Q: Which surface of the energy transducer TonB, from Rhodocyclaceae, does this 76-residue minibinder cover?

The target sequence, possibly a single domain, is: MSPDTLRAYTIALGASAGRLRRYPALARERGWEGRVEVVVALLPGMAQPRVSLKQSSGHELLDEQALRMVRGAVDNVPLPEGLRGRTITVRLPVEFSLAAE

The starting binder is: MKELLEKIKANPKNRIKFKPDSNLEPLPLKIEDGEALIYYMPNFGLIVVIKKKDGSSEAYRLSFEEEKELIKILLS

A: Mainly one face of a helix near the target's N-terminus, where A8, I11, A12, G14 and A15 form a largely nonpolar stretch between R7 and R19. The binder lays its strands and second helix against this face, while a loop reaches the target's R21, P93 and E95. All structures and binding effects here are computed, not measured. Each mutant is compared with the template, meaning the best design so far.

Q: Characterise the binding outcome of the binder mutation K68Q.

A: Impaired binding is predicted. K68, on the second helix, only grazes the target's R19, yet with glutamine there the binder has no reliable placement. So faint a contact does not explain the loss.

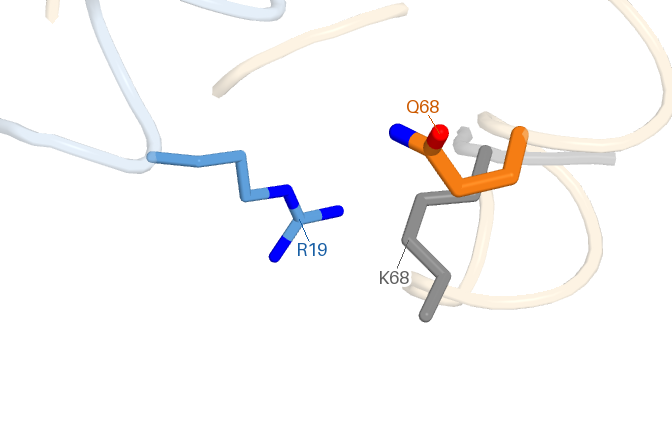
K68Q near R19, with the old side chain in gray, the new one in orange and target residues in blue. Here and below, any dashes link polar atoms that lie close in one sampled model; the discussion ignores those that don't recur across predictions.

Q: Do E25L and L46F together make this a weaker binder?

A: Yes, a much weaker one in the prediction. The loop residue E25 forms a salt bridge with the target's R7, and L46, on the third strand, rests against the target's I11 and A15. The mutant has no dependable pose. Lost charge pairing or crowding by phenylalanine could be responsible, but their effects cannot be separated.

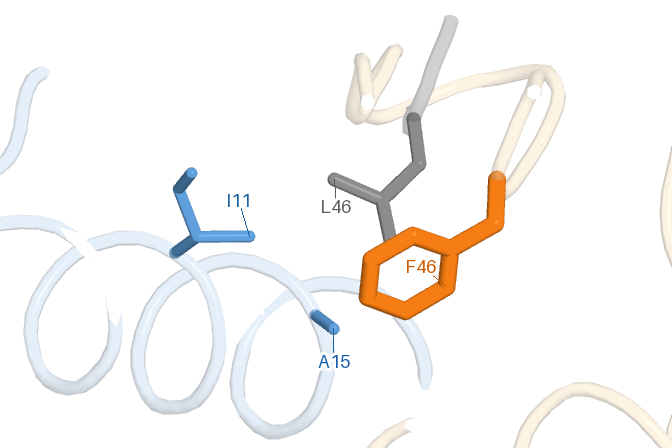
L46F beside the target's I11 and A15.

Q: Is it correct to say that the E58S mutant outperforms the template?

A: No, predicted performance is on par. Neither glutamate nor serine at this fourth-strand position keeps in contact with the target, so the starting design remains the template.

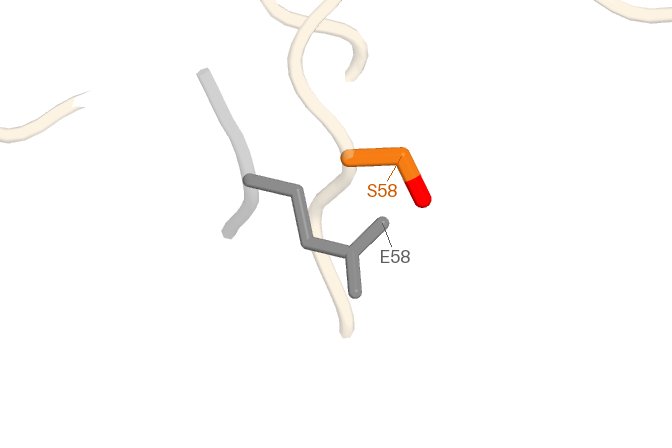
E58S, with no target residue near enough to show.

Q: Can you tell me whether L75E damages the interface?

A: Yes, predicted binding suffers badly. L75, near the end of the second helix, covers the target's A8 and A12, and the mutant cannot be placed with confidence. Alanine methyl groups offer nothing to compensate for burying a carboxylate, which is the likely trouble.

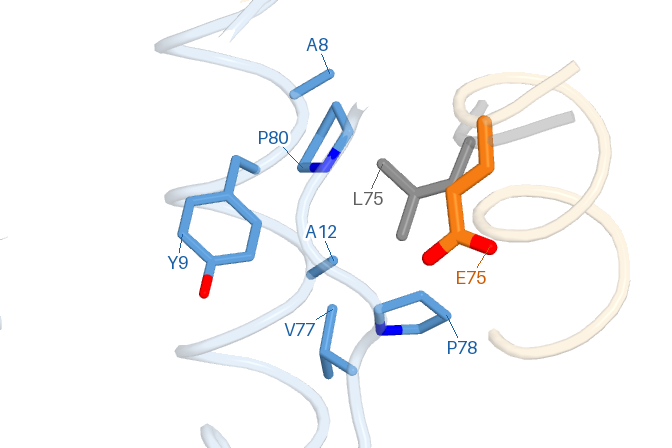
L75E with the target's A8, Y9, A12 and nearby loop residues.

Q: Characterise the outcome of L27N.

A: Severely impaired binding is expected. From the first strand, L27 lies across the target's D4, R7, A8 and I11. With asparagine, no convincing pose emerges. A shorter, polar side chain probably cannot replace that broad greasy contact.

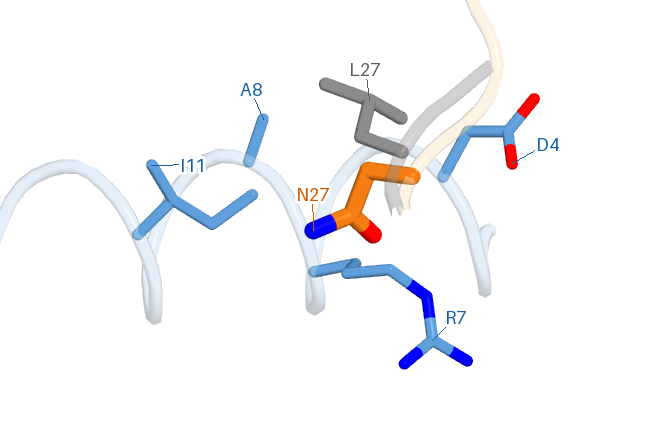
L27N overlaid on the template, with the target's D4, R7, A8 and I11.

Q: I wonder whether L46V makes this a weaker binder.

A: Not weaker; it is predicted to be much stronger. Valine only brushes the target's I11 and A15, where leucine presses against them. However, the binder's Y40 now reaches I11, and its N43 gains a hydrogen bond to the backbone of the target's E95. The smaller side chain, well suited to a strand, may let its neighbours settle closer. This mutant becomes the template.

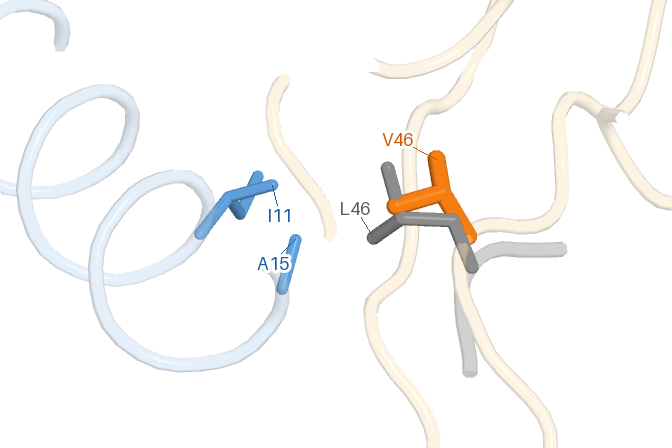
L46V beside the target's I11 and A15.

Q: Does the mutant with E58S and I71E outperform that template?

A: Yes, it is modelled to bind better. Position 58 still sits away from the target. On the second helix, E71 keeps isoleucine's contact with the target's A12 and adds a salt bridge to R19, against which the binder's K68 now also rests. Since E58S alone made little difference earlier, I71E probably supplies the gain. Both mutations enter the template.

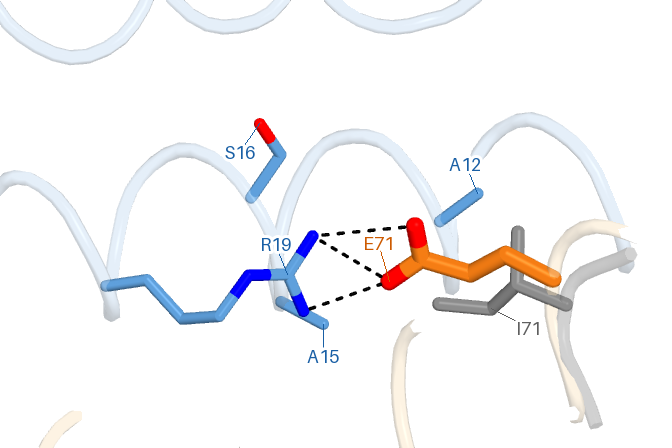
I71E with the target's A12, A15, S16 and R19.

Q: Would Y40H damage the interface?

A: No, predicted binding benefits. On the second strand, histidine does what tyrosine does, lying against the target's I11, G14 and A15 and hydrogen bonding to the G14 backbone. Glycine leaves the helix backbone accessible, and a smaller ring may fit there more comfortably, though the contacts themselves do not explain the gain. H40 is carried forward.

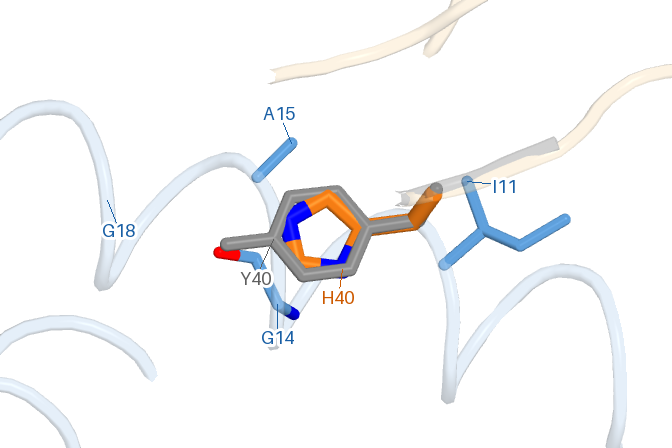
Y40H with the target's I11, G14, A15 and G18.

Q: Characterise the binding outcome of E71L.

A: Predicted binding is greatly impaired. Leucine still touches the target's A12, but the salt bridge to R19 disappears, as does the contact between the binder's K68 and R19. The binder's N43 picks up contacts with the target's E95 backbone and A100, and its E67 with A15, but these apparently cannot make up for the lost charge pair.

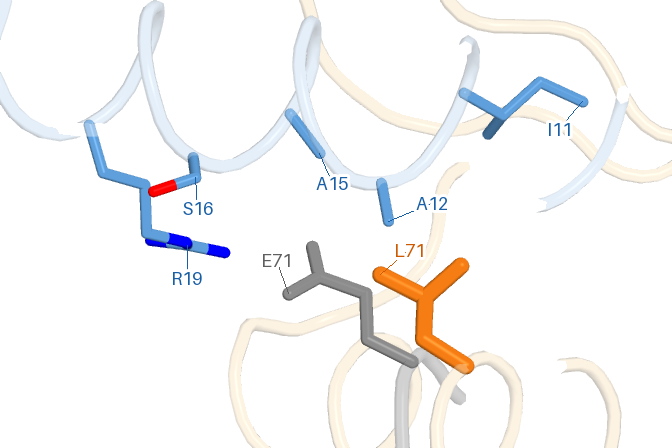
E71L with the target's I11, A12, A15, S16 and R19.

Q: Is the binder weaker with P26G and E71D?

A: Yes, far weaker by prediction. In the template, the backbone of the loop residue P26 hydrogen bonds to the target's R7, while E71 engages A12 and R19. The mutant adopts a different pose, in which neither new residue holds a contact. A floppier loop or a shorter acid might each contribute, and this pair cannot tell them apart.

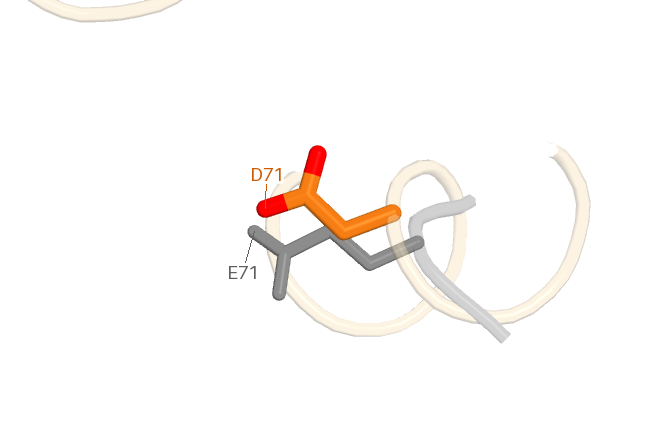
E71D with the two binders overlaid and no target residue near enough to show.

Q: Is it correct that L74M outperforms the template?

A: No, the two are computed to be on par. L74, on the second helix, touches the target's A8, whereas methionine touches I11. One nonpolar contact seems to substitute for another, and the template keeps leucine.

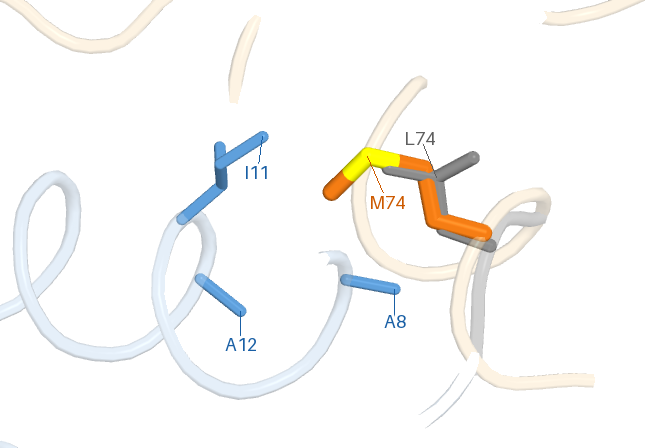
L74M with the target's A8, I11 and A12.

Q: Can you say whether P26D damages the interface?

A: Yes, binding is expected to suffer heavily. Aspartate hardly meets the target's R7, despite the opposite charges, and the backbone hydrogen bond is gone. The binder also loses the contacts of L27 with R7, P42 with E95 and K68 with R19. Proline's rigidity may hold the loop in a shape that supports the wider interface.

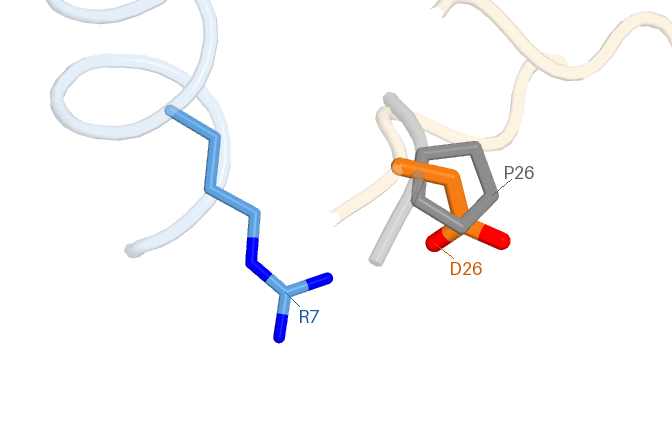
P26D beside the target's R7.

Q: Characterise the outcome of H40N.

A: Sharply impaired binding is predicted. Asparagine still touches the target's G14, but it hydrogen bonds to the backbone of I11 instead, and gives up histidine's packing against I11 and A15. A polar group alone seems insufficient without the ring's flat surface.

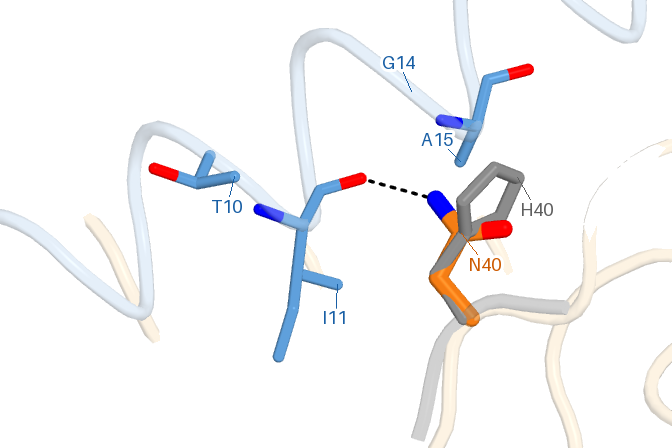
H40N with the target's T10, I11, G14 and A15.

Q: I wonder whether E71K weakens binding.

A: Yes, the modelled binding is far weaker. Lysine puts a positive charge where glutamate pairs with the target's R19 and touches A12, and the binder has no trustworthy pose. Repulsion in place of attraction is a plausible cause.

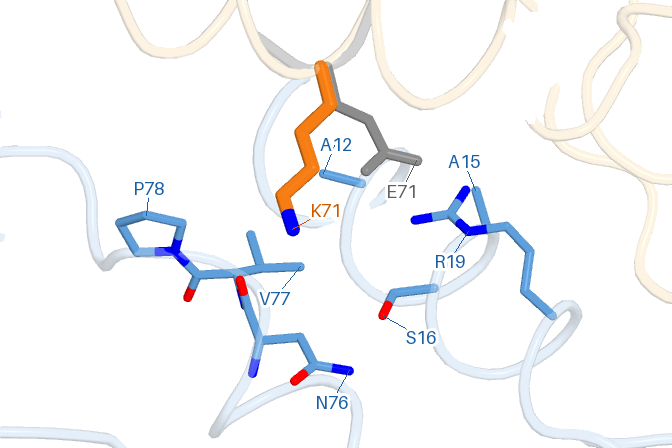
E71K overlaid on the template, with target residues including A12, A15, S16 and R19.

Q: Does E71D on its own outperform the template?

A: No, it is predicted to underperform by a wide margin, and its placement is uncertain. Aspartate keeps the charge but is one methylene shorter, probably too short to lie over the target's A12 and pair with R19. This mutation could account for the earlier double mutant's loss by itself, leaving the effect of P26G unknown.

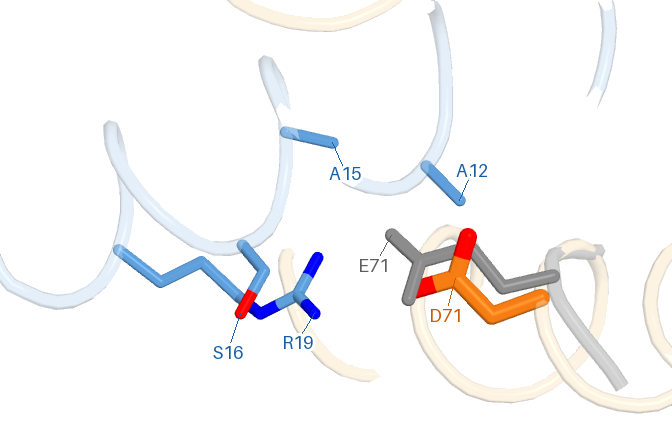
E71D overlaid on the template, with the target's A12, A15, S16 and R19.

Q: Would E67Y with L75F damage the interface?

A: Yes, predicted binding suffers greatly, and no reliable pose is found. Both sit on the second helix, where E67 forms a salt bridge with the target's R19 and L75 covers A8. Tyrosine removes a charge and phenylalanine may crowd the alanine surface, but neither can be singled out.

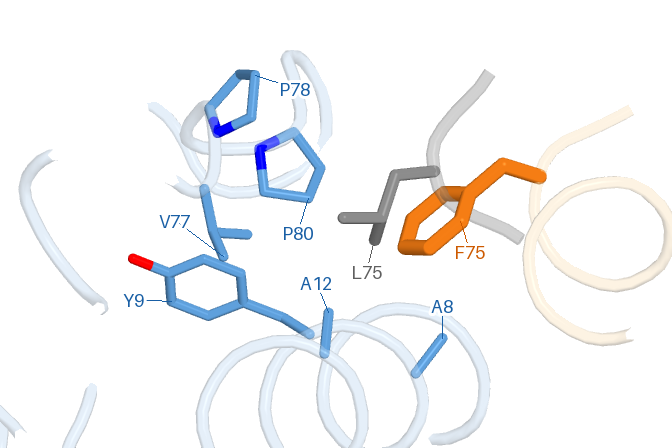
L75F with the target's A8, Y9, A12 and nearby loop residues.

Q: Characterise the binding outcome of H40I.

A: Strongly impaired binding is expected. Isoleucine touches the target's I11 and G14, but misses A15 and cannot make the side-chain hydrogen bond to G14. The pose shifts, parting the binder's P42 from E95 and N43 from R21, and bringing its K68 near the like-charged R19. Nonpolar bulk alone appears to be a poor substitute for a hydrogen-bonding ring.

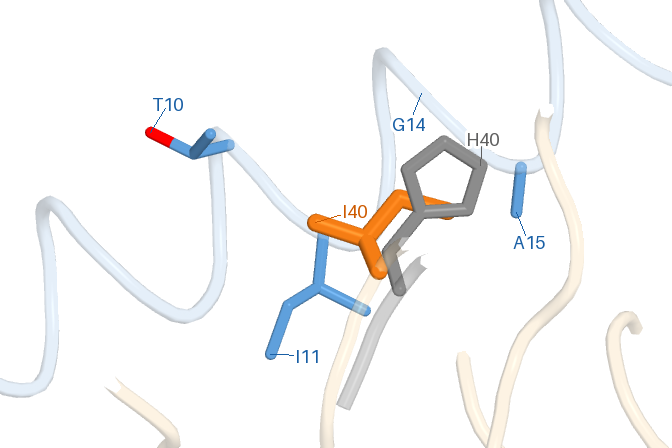
H40I with the target's T10, I11, G14 and A15.

Q: Does L27M make this a weaker binder?

A: Yes, weaker in the prediction. Methionine meets the target's D4, R7, A8 and I11 just as leucine does, so the contacts leave the loss unexplained. Its more flexible chain may fit less snugly.

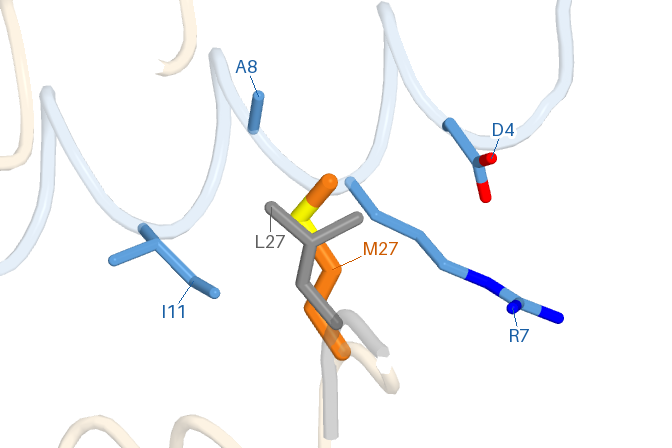
L27M with the target's D4, R7, A8 and I11.

Q: Which design is best overall?

A: The template carrying Y40H, L46V, E58S and I71E. It is predicted to bind far better than the starting design, with a confidently modelled interface.

Its sequence is: MKELLEKIKANPKNRIKFKPDSNLEPLPLKIEDGEALIYHMPNFGVIVVIKKKDGSSSAYRLSFEEEKELEKILLS

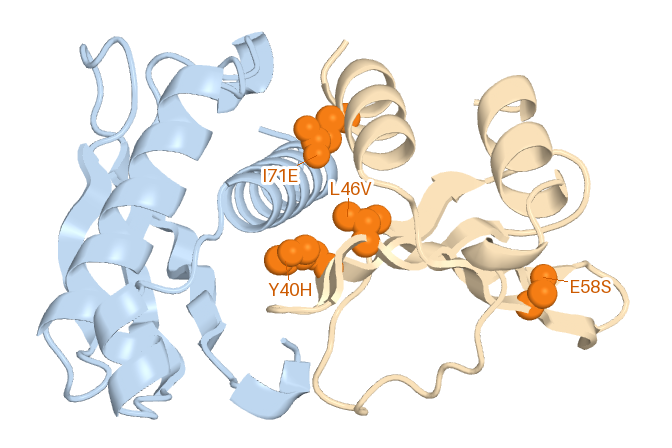
The final complex, with the target in pale blue, the binder in pale orange and the mutated side chains as orange spheres.

Q: What does this target want from a binder?

A: The predictions favor close nonpolar cover of the target's A8 and I11, supplied by the binder's L27, I38, L74 and L75. Leucine is preferred at 27, while 74 also accepts methionine. At 46, the smaller valine does much better than leucine. Position 40 seems to need a ring that can both lie flat on the helix and hydrogen bond to the target's G14 backbone, with histidine ahead of tyrosine.

Around that core, the predictions favor pairing the target's R19 with the binder's E67 and E71, with F64 and K68 alongside. At 71, both negative charge and glutamate's reach appear to matter. In the loops, the binder's P26 holds R7 through its backbone, P42 rests on P93 and E95, and N43 hydrogen bonds to R21.

The predictions argue against asparagine at 27, an acid at 26 or 75, glutamine at 68, a ringless residue at 40, and a shorter, nonpolar or positive replacement for E71.